The target is a DUF2442 domain-containing protein from the Bacteroidota/Chlorobiota group, or possibly one domain of it.

Target sequence: MYKKLQHSIHKITSVKVVGPYQLDIRFSDNERKLIDFRPVLSREMYAPLRDVTFFNQVTLDKEVHTIVWPNGADFEPTLLYNWEEYKEELIQRARE

Starting minibinder sequence: PSERERIIERLLQENRELIGEADEEPDEEVVERAISLLERAAENGIIPESEAEKIKRMLQHMTSSEILRFLLRLFRRALNQ

Here is the predicted structure of the unmutated complex.
């Protein structure tokens, strides 16, 4: 049914740390994104992630298909999938 | 299973069902139902009432999907205590 298909569009299937504040993220449609998180970590809500040792503790929550850090922080998978479209907005909010 | 475990398992079940419904429902309705789960957890002693109040204030700054994932993780941790 049409409505059931909408809630499964952007599931994360794997995450790998590939550099400081850089993650290699694979999605259920086999798309892969290399994301540099440094531009958004100035935001206060992400302050704990500025510690690279803490950042590297990211894991995959296989039940809800998101990346997650030990403090419960995560990112919306659709935001990560469309990172280039959203990162400028996130950077702008950090300046406010 | 203990009564506490049965309560938490029911909260988890409802949270999972709501996650499956969230893309099809208005965010306001989803948020109201998620808050009801949190309140039931507090009423049954799964989390302290003071913690439930702090969490409700934090949830005002979150999307419905973020709220549901946060609560799911909260209830999963409670089950393992």
């Amino acid at each position: 049914m049409y409505k059931k298909l909408q809630h499964s569009i952007h599931k994360i299937t794997s995450v790998k740390v590939v550099g400081p504040y850089q993650l290699d993220i694979r999605f259920s449609d086999n798309e892969r994104k290399l994301i540099d998180f440094r531009p958004v970590l100035s935001r206060e809500m992400y302050a704990p992630l500025r510690d690279v040792t803490f950042f590297n503790q990211v894991t995959l929550d296989k039940e809800v298909h998101t990346i997650v850090w030990p403090n419960g922080a995560d990112f919306e998978p659709t935001l990560l999938y469309n990172w280039e479209e959203y990162k400028e907005e996130l950077i702008q909010r950090a300046r406010e | 299973p203990s009564e506490r475990e049965r309560i938490i398992e029911r909260l988890l079940q409802e949270n999972r069902e709501l996650i499956g419904e969230a893309d099809e429902e208005p965010d306001e309705e989803v948020v109201e139902r998620a808050i009801s789960l949190l309140e039931r957890a507090a009423e049954n002693g799964i989390i302290p009432e003071s913690e439930a109040e702090k969490i409700k204030r934090m949830l005002q700054h979150m999307t419905s999907s973020e709220i549901l994932r946060f609560l799911l993780r909260l209830f999963r941790r409670a089950l393992n205590q």

All structures and outcomes here come from computation, and none has been measured.

The first round swaps H to E at position 61, in the binder's third helix. Assuming the binder acquires this swap, the complex is predicted to be more stable. Neither side chain touches the target consistently, so the contacts leave the gain unexplained. Binder E61 enters the parent sequence.

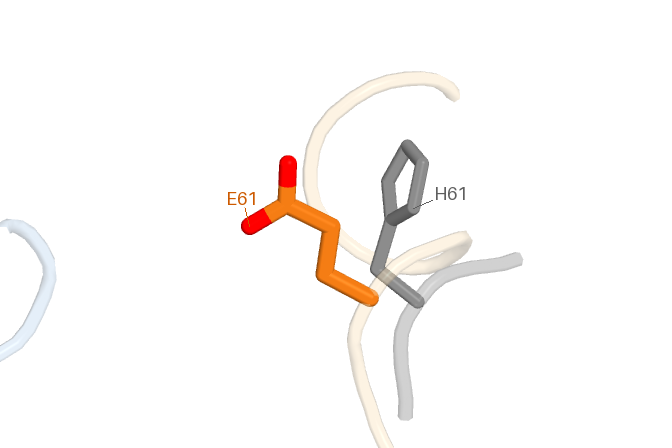
H to E at position 61, with no target residue near enough to draw; close-ups show old side chains in gray, new ones in orange and target residues in blue. Here and below, any dashes link polar atoms that lie close in one sampled model; only those that persist from model to model count as bonds in the text.

With S to D at position 65, in the fourth helix, the binder's predicted hold loosens sharply. The serine hydrogen bonds to target E76, whereas the variant cannot be placed reliably on the target. A carboxylate facing another carboxylate is a likely cause. The parent sequence keeps S65.

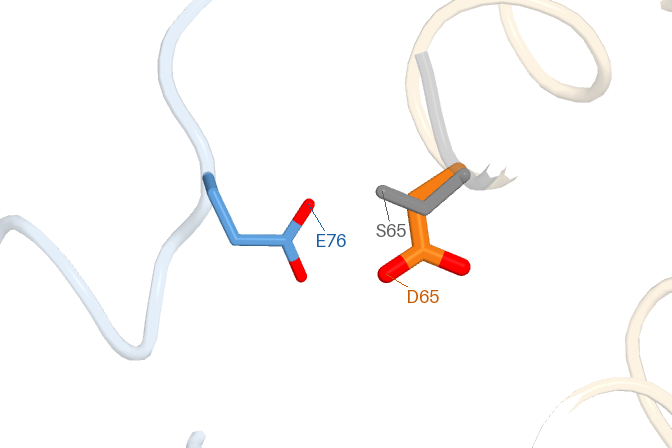
S to D at position 65, overlaid on the parent pose beside target E76.

In this model, E to Q at position 66 appears to leave the binder better at binding. The glutamate makes no lasting contact, but glutamine hydrogen bonds to target Y46 and the backbone of target D74. A neutral amide that can donate hydrogen bonds plausibly suits this acidic neighborhood. The pose also shifts: binder E61 rests against target M45 and hydrogen bonds to its backbone, while binder T63 replaces S65 as the partner of target E76. Q66 is carried forward.

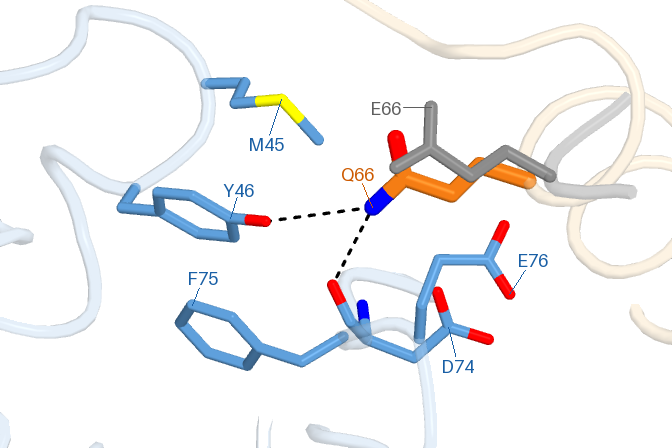
E to Q at position 66, with target M45, Y46, D74, F75 and E76.

What is modeled next is T to F at position 63, in the loop before the fourth helix, and it appears to impair binding severely. No dependable pose emerges. Phenylalanine cannot make the threonine's hydrogen bond to target E76, and its ring may be too bulky here. T63 stays.

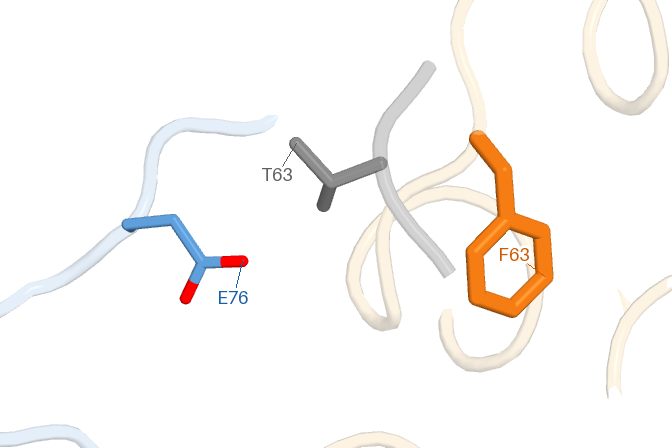
T to F at position 63, overlaid on the parent pose near target E76.

With L to Y at position 72, in the fourth helix, predicted affinity falls steeply. Like leucine, tyrosine lies against target E63, and it adds a hydrogen bond to that residue. Binder S65 also regains target E76. However, binder R16 loses its salt bridge with target E63, and binder E24 approaches the like charge of target E76. These costs seem to outweigh the new bonds, and L72 remains.

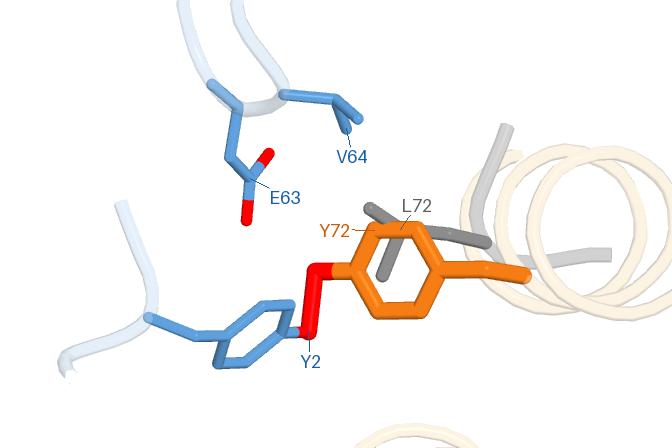
L to Y at position 72, with target Y2, E63 and V64.

The model flags S to P at position 64 as probably neutral for affinity. Neither residue engages the target steadily, and proline may be tolerated because the site lies at the start of the fourth helix. The parent sequence is unchanged.

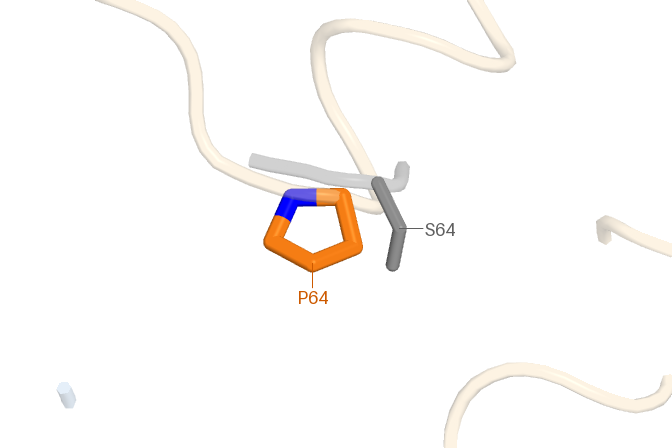
S to P at position 64, with no target residue within drawing range.

Assuming the binder acquires both M to L at position 58 and T to F at position 63, the complex is expected to be far less stable. M58, in the third helix, has no regular target partner, T63 bonds to target E76, and the variant has no trustworthy pose. Since F63 alone does similar damage, the round says little about L58. Neither swap is kept.

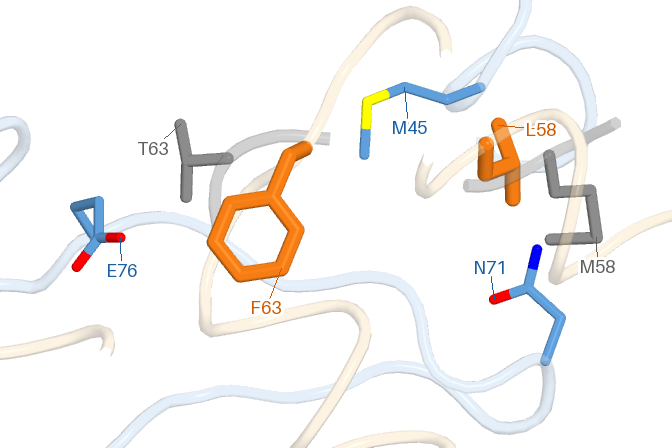
M to L at position 58 and T to F at position 63, overlaid on the parent pose with target M45, N71 and E76.

With Q to T at position 66 and F to T at position 70, the modeled hold weakens greatly. In the parent sequence, Q66 bonds to target Y46 and D74 while F70 covers target G72; the variant finds no convincing placement. Threonine may be too short for either role and is a poorer helix former, but the two effects cannot be separated. Both swaps are dropped.

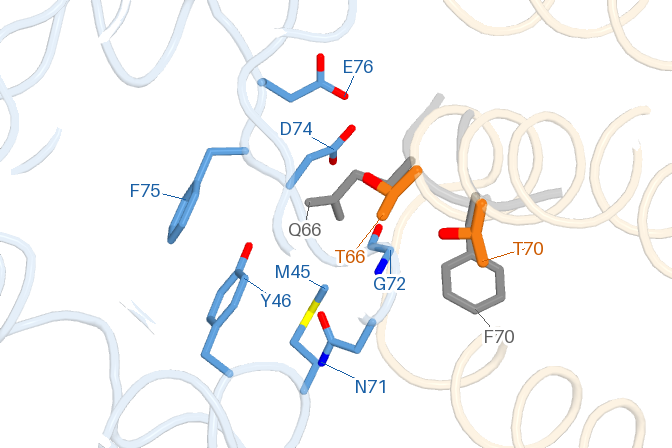
Q to T at position 66 and F to T at position 70, overlaid on the parent pose with target M45, Y46, G72, D74 and their neighbors.

In this model, L to N at position 72 appears to leave the binder worse at binding. Asparagine gives up the leucine's contact with target E63. Binder R16 also loses that glutamate, and binder R69 and R73 lose target T66. New contacts from binder M58 and E61 to target R43, E44 and M45 apparently do not compensate, so leucine is retained.

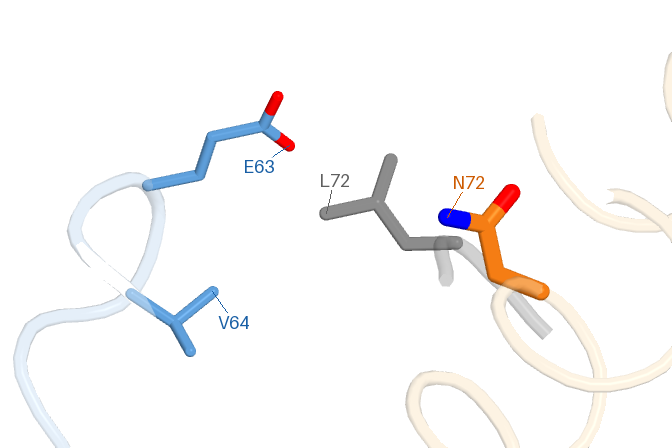
L to N at position 72, with target E63 and V64.

The next swap modeled is F to L at position 70, and it appears to impair binding. Phenylalanine sits against target G72, which leucine only grazes. Glycine leaves its backbone exposed, and a broad ring probably covers that surface better. F70 stays.

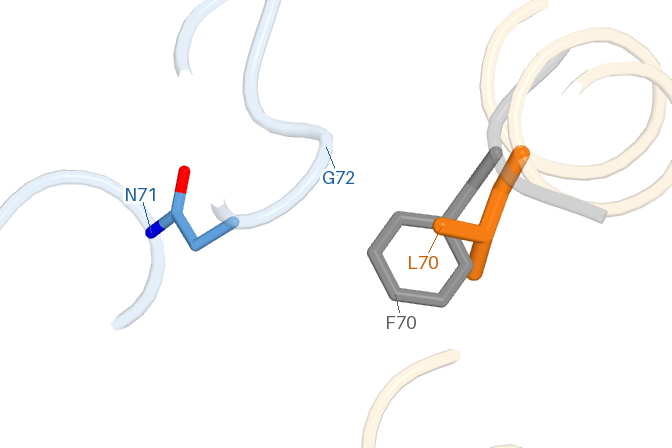
F to L at position 70, with target N71 and G72.

With R to Q at position 69, in the fourth helix, computed affinity drops heavily. The arginine lies across target V64 and T66 and forms salt bridges with target D74 and E76. Glutamine is shorter and uncharged, which may explain why the variant has no reliable pose. The parent sequence keeps R69.

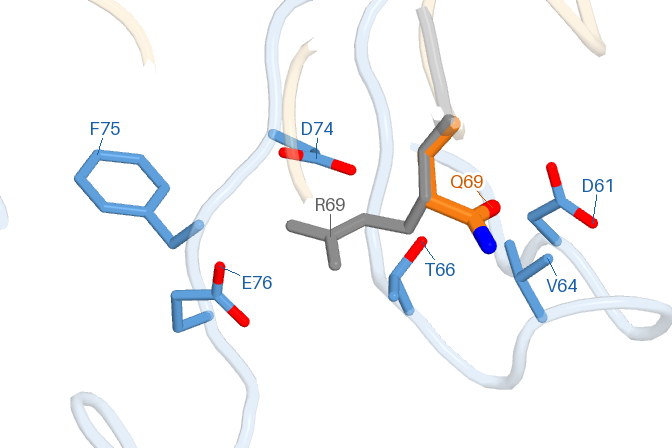
R to Q at position 69, overlaid on the parent pose with target V64, T66, D74, E76 and their neighbors.

The model flags R to L at position 16, together with F to M at position 70, as a possible large loss of affinity. The pair removes both the first helix's salt bridge to target E63 and the ring over target G72, and the binder's placement becomes uncertain. Either change could be responsible, and neither is adopted.

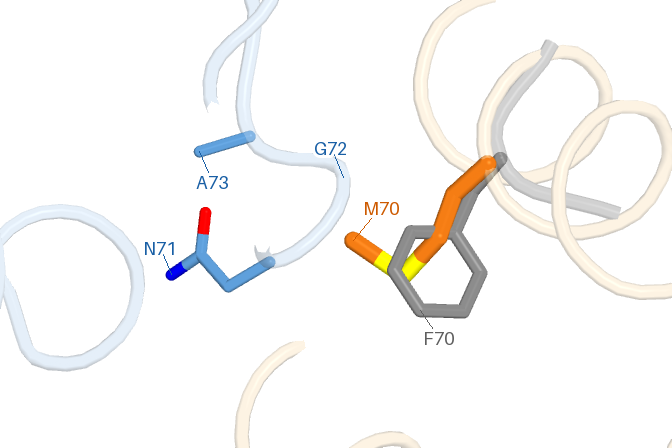
F to M at position 70, with target N71, G72 and A73.

Assuming the binder acquires R to H at position 73, in the fourth helix, the complex is predicted to be about as stable as before. The arginine's salt bridges with target D61 and D74 and its hydrogen bond to target T66 disappear. Histidine keeps the contact with target V68, meets target G72 and hydrogen bonds to the backbone of target P70, while binder S65 and Q66 gain bonds to target E76 and D74, respectively. The exchange seems roughly even, and R73 remains.

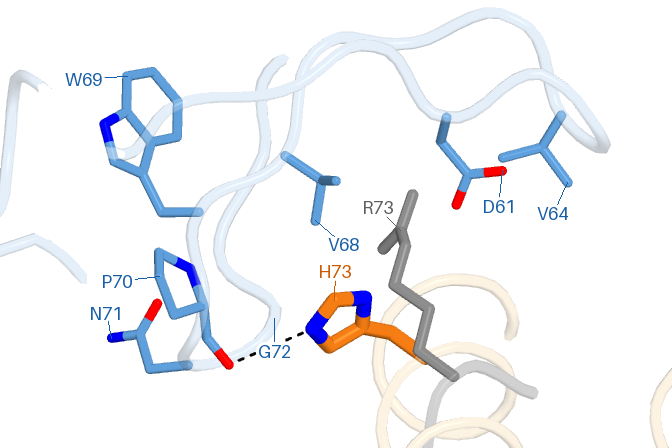
R to H at position 73, with target D61, V68, P70, G72 and their neighbors.

With E to L at position 25 and M to L at position 58, the binder's predicted hold tightens. Position 25, in a loop, has no persistent target contact before or after, whereas L58 newly nestles against target M45. Binder S65 recovers its bond to target E76, although binder E61 nears the like charge of target E44. The hydrophobic contact may help, as may removing an acid from the binder of an acidic site, but neither swap is tested alone. Both join the parent sequence.

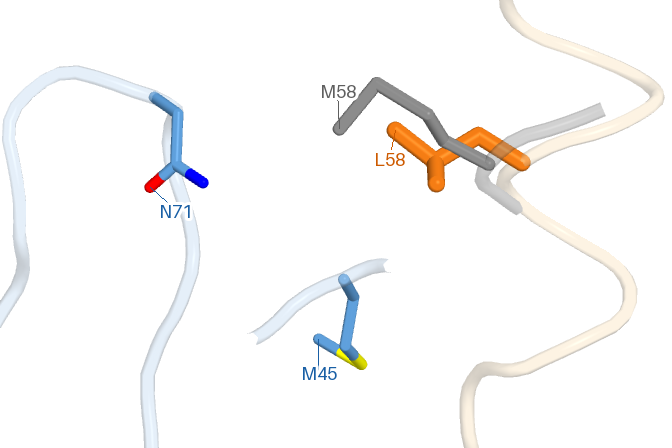
M to L at position 58, with target M45 and N71.

In this model, R to K at position 16 appears to leave the binder much worse at binding. Lysine preserves the salt bridge with target E63, and binder E61 adds a backbone hydrogen bond to target R43, so the contacts do not account for the loss. R16 is kept.

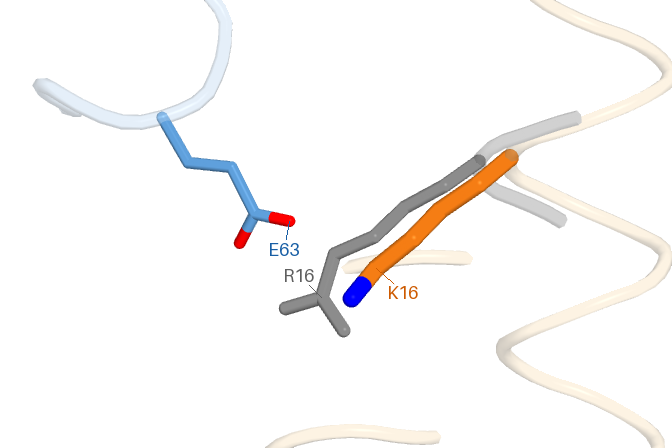
R to K at position 16, with target E63.

Modeled next are S to A at position 36 and S to D at position 65, which together appear to impair binding. Position 36, in the second helix, stays clear of the target. D65 touches target H7 as the serine does, but trades the hydrogen bond to target E76 for a close approach of like charges. Binder E61 again gains a backbone bond to target R43. Given the earlier result for D65 alone, repulsion is the likelier cause, and both swaps are discarded.

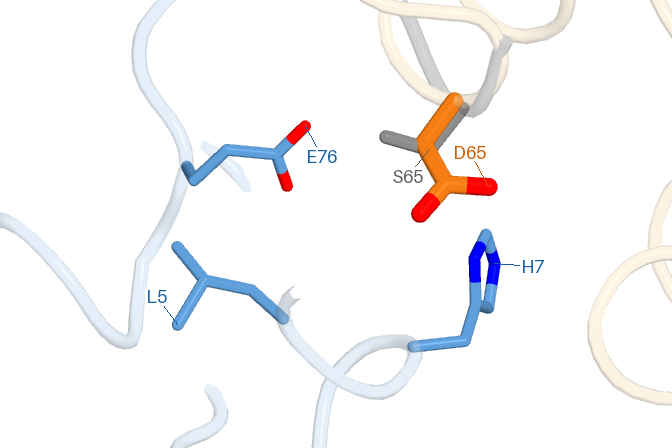
S to D at position 65, with target L5, H7 and E76.

With L to D at position 72, predicted affinity falls markedly. Aspartate loses the leucine's contact with target E63 and merely brushes target V64. Binder R76 loses its salt bridge to target E63, and binder R69 and R73 lose target T66. An acid beside that glutamate probably unsettles the surrounding network, and L72 stays.

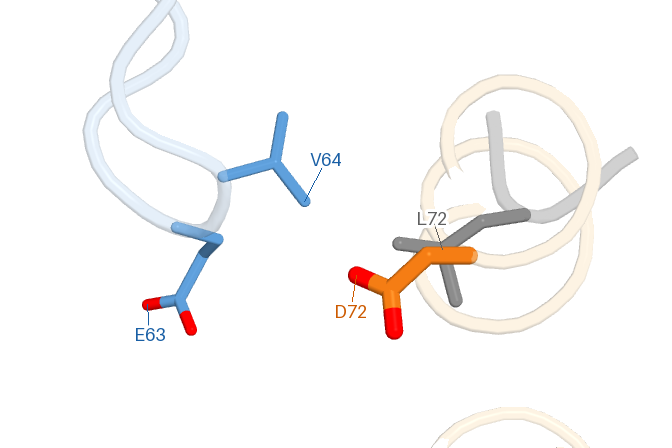
L to D at position 72, with target E63 and V64.

The best design overall carries four swaps: E to L at position 25, M to L at position 58, H to E at position 61 and E to Q at position 66. It has a confidently modeled interface and is predicted to bind far better than the starting design.

Final sequence: PSERERIIERLLQENRELIGEADELPDEEVVERAISLLERAAENGIIPESEAEKIKRLLQEMTSSQILRFLLRLFRRALNQ

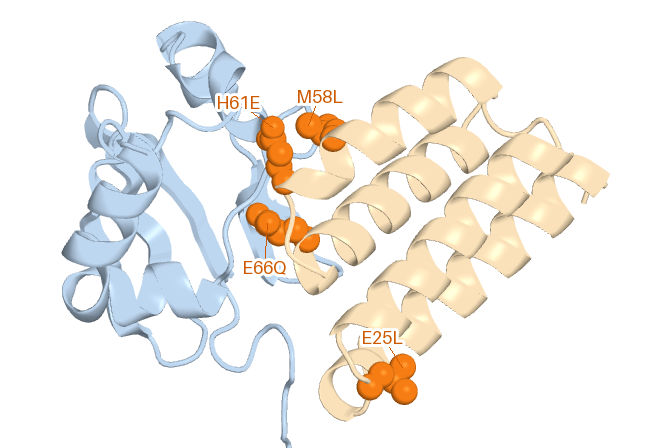
The final complex, with the target in pale blue, the binder in pale orange and the side chains that differ from the start as orange spheres.

The predictions favor a binder whose fourth helix presents positive charge and hydrogen bond donors to the acidic patch of target D61, E63, D74 and E76. Arginine is preferred at binder position 69, bridging target D74 and E76, and at position 16, where even lysine fares poorly. Binder R76 pairs with target D61 and E63 but is never varied, and position 73 accepts histidine as well as arginine. Small hydroxyl side chains suit binder positions 63 and 65, next to target E76, and glutamine suits position 66, reaching target Y46 and D74.

Among the nonpolar contacts, the predictions favor phenylalanine at binder position 70 over target G72 and leucine at position 72 against target E63. Leucine at position 58 against target M45, with L25 alongside it in the same round, belongs to a favored pair, and glutamate is preferred to histidine at position 61. They disfavor acids at binder positions 65, 66 and 72, a bulky ring at 63, a smaller side chain at 70, and tyrosine or asparagine at 72.